The target is a crAss001_48 related protein from Lactobacillales. Its binding site is a mostly helical surface, with a short loop, that mixes charged and polar side chains with a few hydrophobic ones.

Target sequence: MKPNEQVIKELIAERDDLQDKLSKLRKFTNSETFYEKVSLSQARGLNMQEKAMDEYITALNIRIGDLTK

The starting design is a 93-residue minibinder: SEEDIRRKKEELERLKRQARVAFKFYQAAKRALAAAGGTDPELQAEVRGFKQIVLDLVYFQLSLIMELADFGDPDFDADADKAELLRFYDSID

Folding the sequences together gives this model.
């Protein structure tokens, strides 16, 4: 089992990287012209991807919080 | 955590805006289909596609409202947001 300090460092790095990517995706999907820029299938996929990334960040934050108690 | 609650509240407001944008495109697609006589298969597919996107966004909002309600934040009125979402859902034809 990895030491808690190493696991915490890896989780934080993963979460921060994911948050950066999600921020860029949200700028794209939040545009009023979003649906003019992509196909309907791509738009649906991007909306679902955004939801999944948000849930993933939540999961990482829960794990980080537990390990840093 | 307070930061997670704040982040989720901001996401809920973003989803509300996103749903209103998708709904405008859905309504425009329905108008285009009606103007073309109601039977154009490409316009029918476009209407179905936008409807699915709007319904996905309703589901995403409901999921997030329930998550926020589970946090027990006294400043979050889950019943008010659920009522607003239900009214929006009922407007989807």
């Amino acid at each position: 089992m990895k030491p808690n300090e190493q696991v915490i460092k890896e989780l934080i790095a993963e979460r921060d990287d994911l948050q950066d990517k999600l921020s860029k995706l949200r700028k794209f999907t939040n545009s009023e012209t979003f649906y003019e820029k992509v196909s309907l299938s791509q738009a649906r996929g991007l909306n679902m991807q955004e939801k999944a990334m948000d849930e993933y960040i939540t999961a990482l934050n829960i794990r980080i919080g537990d390990l840093t108690k | 955590s307070e930061e997670d609650i704040r982040r989720k509240k901001e996401e809920l407001e973003r989803l509300k805006r996103q749903a209103r944008v998708a709904f405008k495109f859905y309504q425009a697609a329905k108008r285009a289909l009606a103007a073309a006589g109601g039977t154009d298969p490409e316009l029918q597919a476009e209407v179905r596609g936008f409807k699915q996107i709007v319904l996905d966004l309703v589901y995403f909002q409901l999921s997030l409202i329930m998550e926020l309600a589970d946090f027990g934040d006294p400043d979050f009125d889950a019943d008010a947001d659920k009522a607003e979402l239900l009214r929006f859902y009922d407007s989807i034809d």

All structures and binding changes here come from a model's predictions, not from measurements. Each round edits the binder of the incumbent, meaning the best design so far.

Round 1. Assuming A22V+F25N+D56K were built, would it beat the starting design? Binder Ala22 and Phe25 rest on target Tyr35, Phe25 also meets target Glu36, and binder Asp56 forms a salt bridge with target Arg44.

Prediction: Probably not; it falls far short and is dropped. The model cannot place this variant reliably, so its contacts are unknown. Losing an aromatic ring and putting lysine near arginine are both plausible costs.

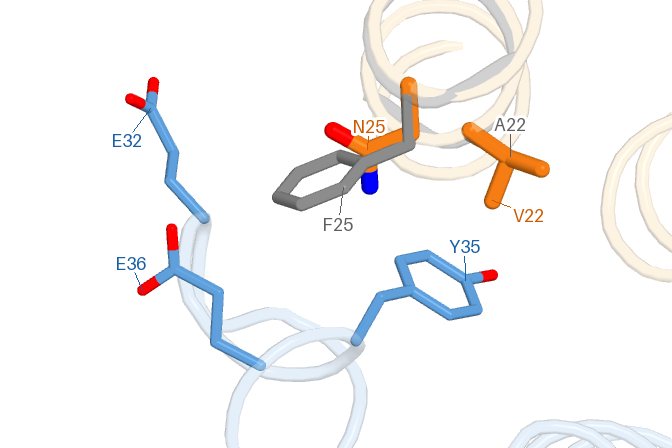
F25N and A22V, with the variant laid onto the earlier pose, near target Glu32, Tyr35 and Glu36 (old side chains gray, new orange, target blue). Here and below, any dashes link polar atoms that lie close in one sampled model; the discussion ignores those that don't recur across predictions.

Round 2. Suppose someone swaps in F25Y+S63Y. Is that an upgrade for binding? Phe25 lies against target Tyr35 and Glu36, while Ser63 hydrogen-bonds to target Lys51.

Prediction: Yes, an upgrade, and the new incumbent. Tyr25 keeps the packing and adds hydrogen bonds to target Glu36 and the backbone of Glu32. Tyr63 lies against target Lys51 and Glu55. Either tyrosine may be responsible.

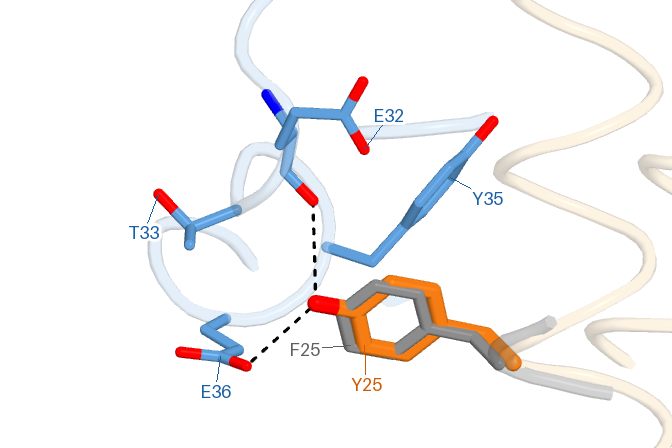
F25Y beside target Glu32, Thr33, Tyr35 and Glu36.

Round 3. Is E46D+Y63F a favourable change for binding? In the second helix, Glu46 leans on target Leu40, and Tyr63 on target Lys51 and Glu55.

Prediction: Neutral, so the incumbent stays. The shorter Asp46 hardly reaches the leucine, while Phe63 keeps both contacts. This suggests that the hydroxyl at position 63 is dispensable.

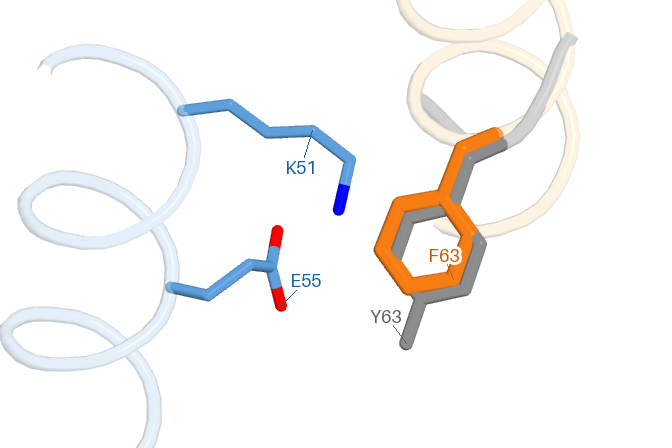
Y63F beside target Lys51 and Glu55.

Round 4. Does E11S+Q18I+L57R compromise recognition? Glu11 pairs with target Arg26 but sits near the like-charged target Glu50. Gln18 grazes target Thr29, Asn47 and Glu50, and Leu57 grazes target Tyr35 and Asn47.

Prediction: Yes, severely, and the edits are dropped. No dependable bound structure emerges. Serine cannot form the salt bridge, which may matter, but the three edits cannot be separated.

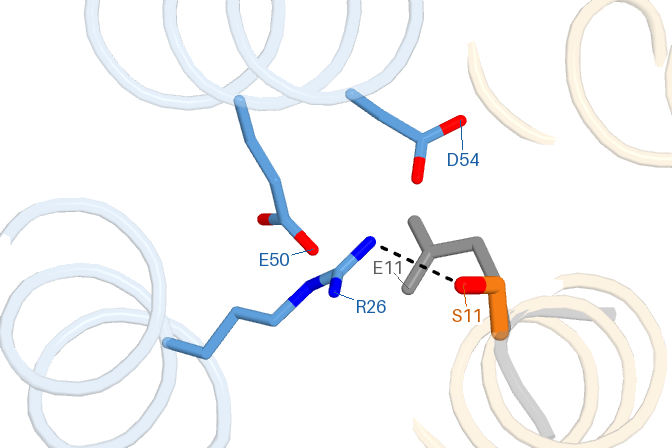
E11S near target Arg26, Glu50 and Asp54.

Round 5. Is E46K+G49Q+F50L worth pursuing? Glu46 and Phe50 contact target Leu40, Gly49 only brushes it, and Phe50 also meets target Tyr35.

Prediction: Yes, it binds better and becomes the incumbent. Lys46 only skims target Leu40, but Gln49, Leu50 and the unedited Ile53 all pack against it. Although position 50 loses the tyrosine contact, fuller coverage of the leucine probably outweighs that.

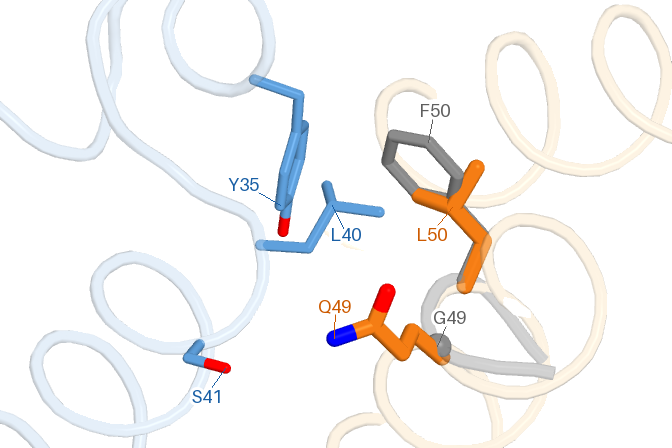
F50L and G49Q near target Tyr35, Leu40 and Ser41.

Round 6. If Q18K+Q44L were built, would it beat the incumbent? Gln18 only brushes target Thr29, Asn30, Asn47 and Glu50, and Gln44 has no lasting contact.

Prediction: Most likely, yes, and both edits carry forward. Lys18 packs against target Asn30 and Glu50, hydrogen-bonds to Asn47 and takes over a salt bridge to Glu50 from binder Arg14. Leu44 has no lasting contact either, so the lysine is the likelier cause, though it is not tested alone.

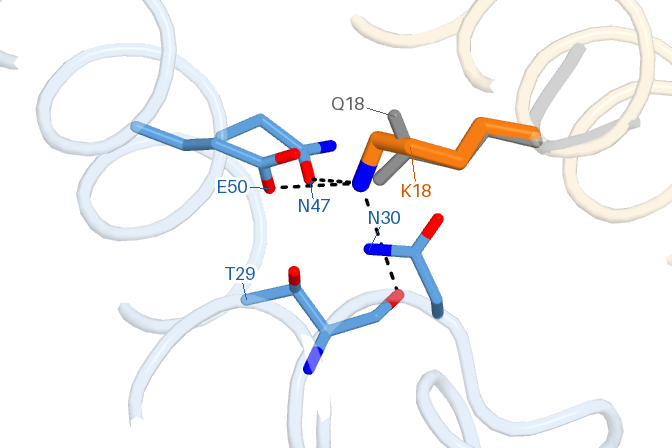
Q18K among target Thr29, Asn30, Asn47 and Glu50.

Round 7. Suppose K24R+L64T+E67Q goes in. Is that an upgrade? Lys24 pairs with target Glu32, Leu64 makes no steady contact, and Glu67 sits near target Glu55.

Prediction: Yes, and it takes over as incumbent. Arg24 keeps the salt bridge, Thr64 hydrogen-bonds to target Lys51, and Gln67 to target Glu55. Binder Glu11 also gains a salt bridge to target Lys51. Turning a repulsion between two acids into a hydrogen bond probably contributes.

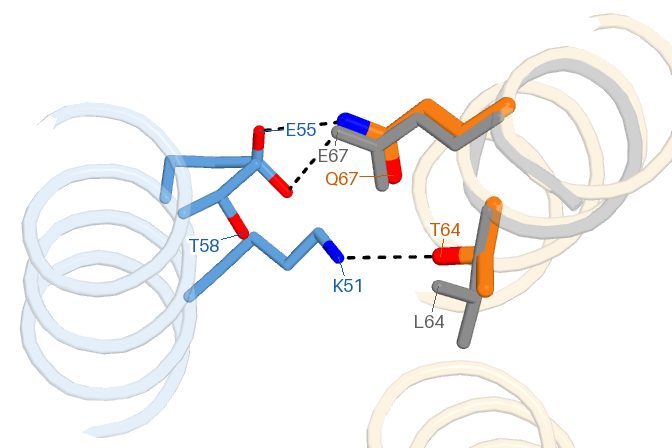
E67Q and L64T near target Lys51, Glu55 and Thr58.

Round 8. Would you call A22I+I53E+Y63H favourable for binding? Ala22 touches target Tyr35, Ile53 nestles among target Tyr35, Leu40 and Arg44, and Tyr63 rests on target Glu55.

Prediction: No, strongly unfavourable, and the incumbent holds. Ile22 still touches the target tyrosine, Glu53 loses it, and His63 hydrogen-bonds to target Glu55. Binder Lys18 also loses its packing. A charge in a hydrophobic cluster may be costly, as may extra bulk at position 22.

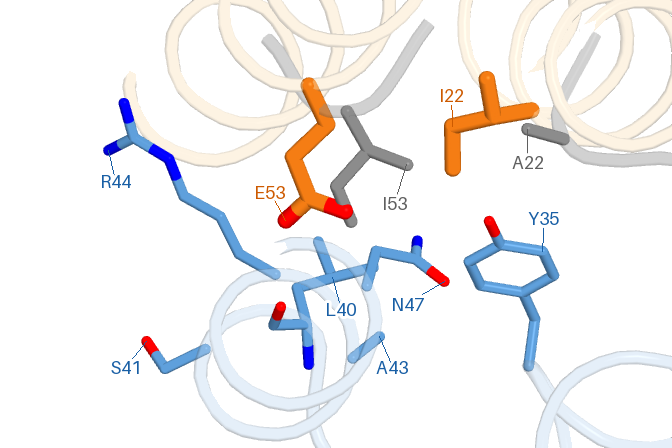
I53E and A22I near target Tyr35, Leu40, Ser41, Ala43, Arg44 and Asn47.

Round 9. Does E11W+K18D+Q67R compromise recognition? Glu11 bridges target Arg26 and Lys51, despite the nearby acids Glu50 and Asp54. Lys18 engages target Asn30, Asn47 and Glu50, and Gln67 bonds to target Glu55.

Prediction: Yes, badly, so nothing is kept. Trp11 packs against the target but forms no salt bridges, and Asp18 confronts target Glu50 with a like charge. Arg67 gains a salt bridge to target Glu55, apparently too little to compensate.

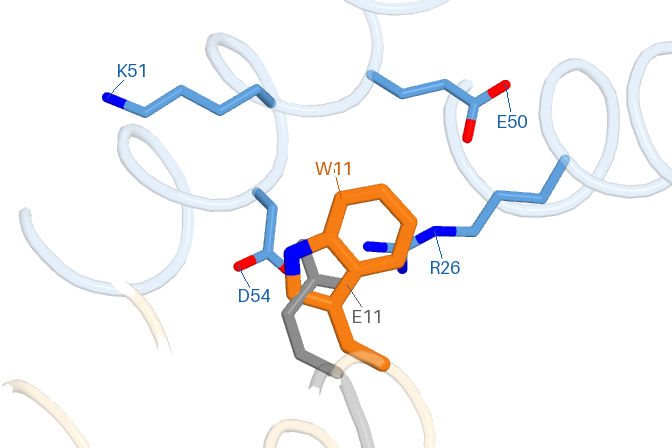
E11W among target Arg26, Glu50, Lys51 and Asp54.

Round 10. Is E11A+A22L+Q49P worth pursuing? Glu11 holds target Arg26 and Lys51, Ala22 meets target Tyr35, and Gln49 covers target Leu40 while hydrogen-bonding to Ser41.

Prediction: No, it binds far worse and is set aside. Ala11 loses both salt bridges, and Pro49 loses the hydrogen bond and may distort its helix. Leu22 still meets target Tyr35, but binder Ile53 no longer does, possibly through crowding.

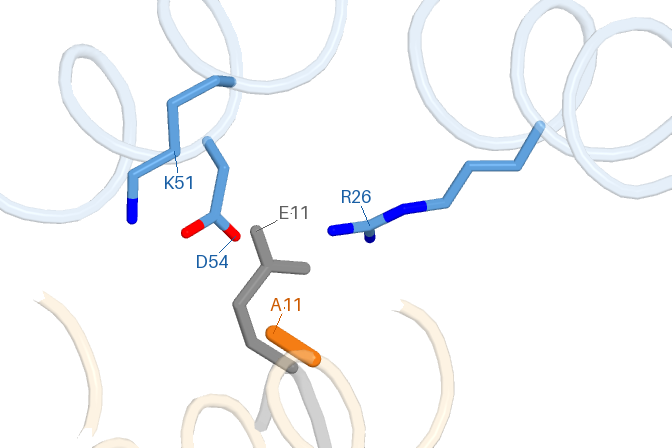
E11A near target Arg26, Lys51 and Asp54.

Round 11. Assuming R7M+K8Y+Q49M were built, would it beat the incumbent? Arg7 and Lys8 both bond to target Asp54 and Thr58. Arg7 also packs against target Ile57, Lys8 pairs with target Glu55, and Gln49 contacts target Leu40 and Ser41.

Prediction: Probably not; it falls short and is dropped. Met7 and Tyr8 scarcely reach the target, and Met49 keeps only the leucine contact. The likely cost is leaving the target's acidic patch without these positive partners.

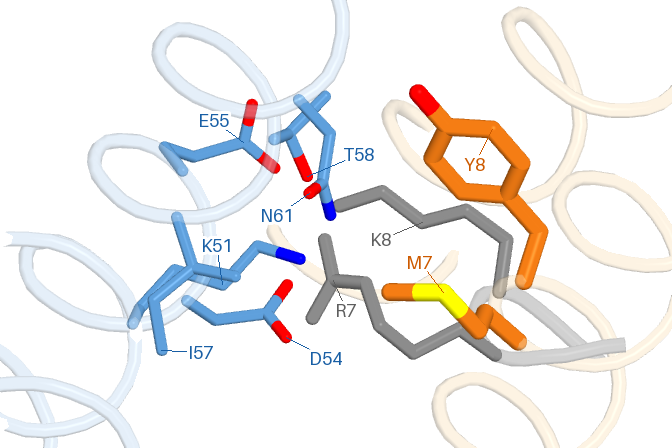
K8Y and R7M near target Lys51, Asp54, Glu55, Ile57, Thr58 and Asn61.

Round 12. Suppose someone swaps in E11H+I53S. Is binding upgraded? Glu11 pairs with target Arg26 and Lys51, and Ile53 sits among target Tyr35, Leu40 and Arg44.

Prediction: No, a downgrade, and the incumbent remains. His11 hydrogen-bonds to target Arg26 but forms neither salt bridge, and little Ser53 just grazes target Tyr35 and Arg44. Weaker charge pairing and lost packing could each explain the decline.

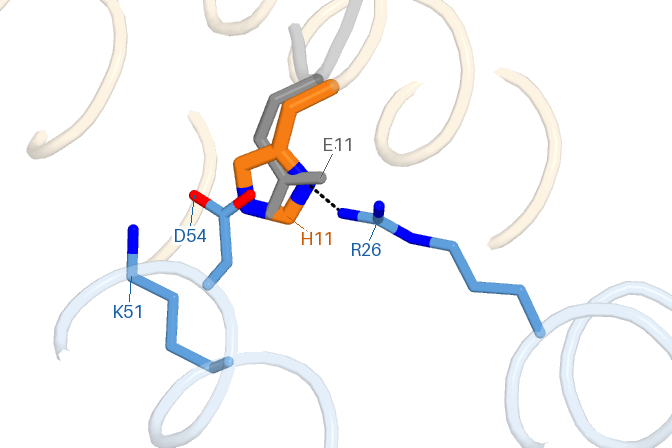
E11H near target Arg26, Lys51 and Asp54.

Round 13. Could you say whether K18S+D56N+L57P favours binding? Lys18 engages target Asn30, Asn47 and Glu50, Asp56 pairs with target Arg44, and Leu57 brushes target Tyr35 and Asn47.

Prediction: No, it is very unfavourable and is discarded. Ser18 and Asn56 make only glancing contacts, and Pro57 none that last. Binder Arg14 recovers its bridge to target Glu50, but that seemingly cannot offset two lost salt bridges and a proline within a helix.

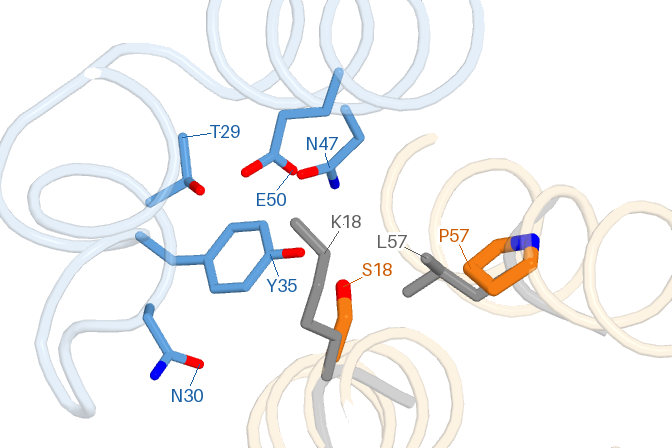
K18S and L57P near target Thr29, Asn30, Tyr35, Asn47 and Glu50.

Round 14. Does E11K+Y25H compromise recognition? Glu11 bridges target Arg26 and Lys51, while Tyr25 packs against target Tyr35 and hydrogen-bonds to Glu36 and the Glu32 backbone.

Prediction: Yes, heavily, and the incumbent stands. Lys11 pairs with target Asp54 instead, and His25 keeps only the tyrosine contact. Binder Arg7 loses its hold on target Ile57 and Thr58, so both ends of the first helix's contact surface seem to loosen.

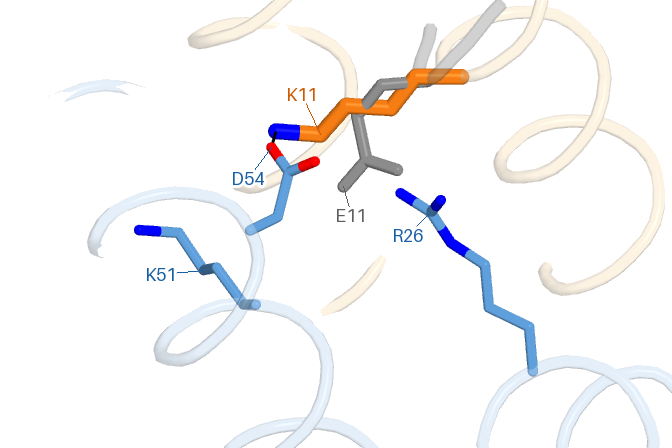
E11K near target Arg26, Lys51 and Asp54.

Round 15. Is E11R+K46L+F60M worth pursuing? Glu11 pairs with target Arg26 and Lys51, Lys46 now rests on target Leu40, and Phe60 covers target Met48 and Lys51.

Prediction: No, it binds worse and goes no further. Leu46 and Met60 keep the same partners, and Arg11 forms salt bridges to target Glu50 and Asp54. These look good, so the contacts do not readily explain the result. Perhaps an acid fits better among the positive charges of both chains here.

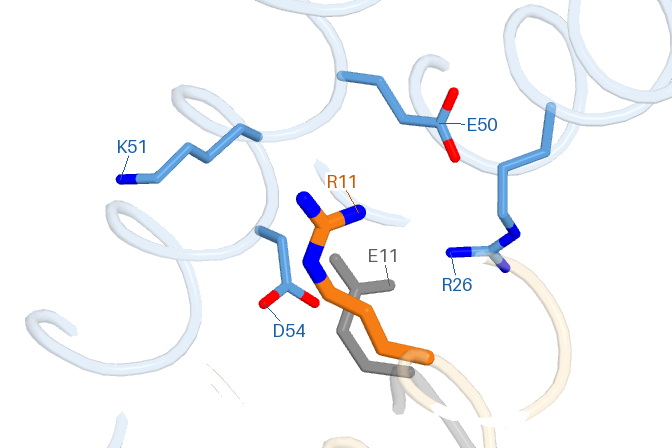
E11R among target Arg26, Glu50, Lys51 and Asp54.

Round 16. If K18Q+D56Y were built, would it beat the incumbent? Lys18 contacts target Asn30, Asn47 and Glu50, and Asp56 pairs with target Arg44.

Prediction: Probably not; it falls far short and is dropped. Gln18 hydrogen-bonds to the backbone of target Thr29, and Tyr56 to target Arg44. Two salt bridges give way to hydrogen bonds, which are apparently poor substitutes here.

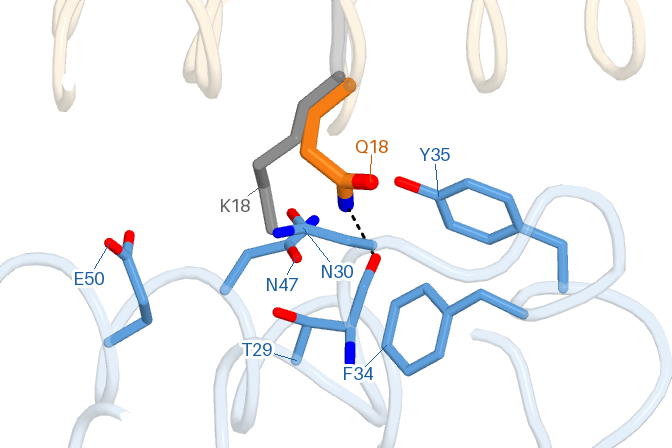
K18Q near target Thr29, Asn30, Phe34, Tyr35, Asn47 and Glu50.

The best design overall comes from round 7 and carries Q18K+K24R+F25Y+Q44L+E46K+G49Q+F50L+S63Y+L64T+E67Q. It is predicted to bind far better than the start, with a confidently modelled interface.

Final sequence: SEEDIRRKKEELERLKRKARVAFRYYQAAKRALAAAGGTDPELLAKVRQLKQIVLDLVYFQLYTIMQLADFGDPDFDADADKAELLRFYDSID

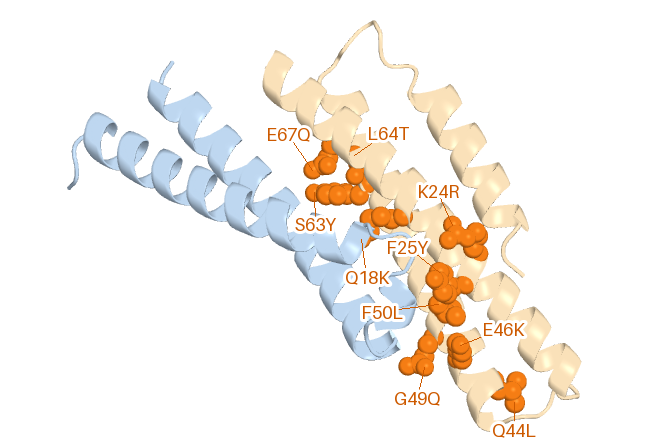
The final complex, with the target pale blue, the binder pale orange and side chains changed from the start as orange spheres.

What does this target want from a binder? Because edits always come in groups, each position's role remains an inference. Along the first helix, the predictions favor matched charges: Arg7 and Lys8 for the target's Asp54 and Glu55 patch, Glu11 for target Arg26 and Lys51, Lys18 for target Glu50, and a basic residue at 24 for target Glu32. Beside target Tyr35, they favor a small Ala22 and a Tyr25 that both packs and hydrogen-bonds.

Along the second helix, they favor Gln49, Leu50 and hydrophobic Ile53 around target Leu40, Asp56 opposite target Arg44, and Phe60 over target Met48 and Lys51. Tyrosine or phenylalanine suits position 63, with neutral hydrogen-bonding Thr64 and Gln67 facing target Lys51 and Glu55.

The predictions argue against replacing Glu11 or Asp56, removing the positive charges at 7, 8 or 18, enlarging Ala22, putting a polar or charged side chain at 53, and introducing proline into the second helix.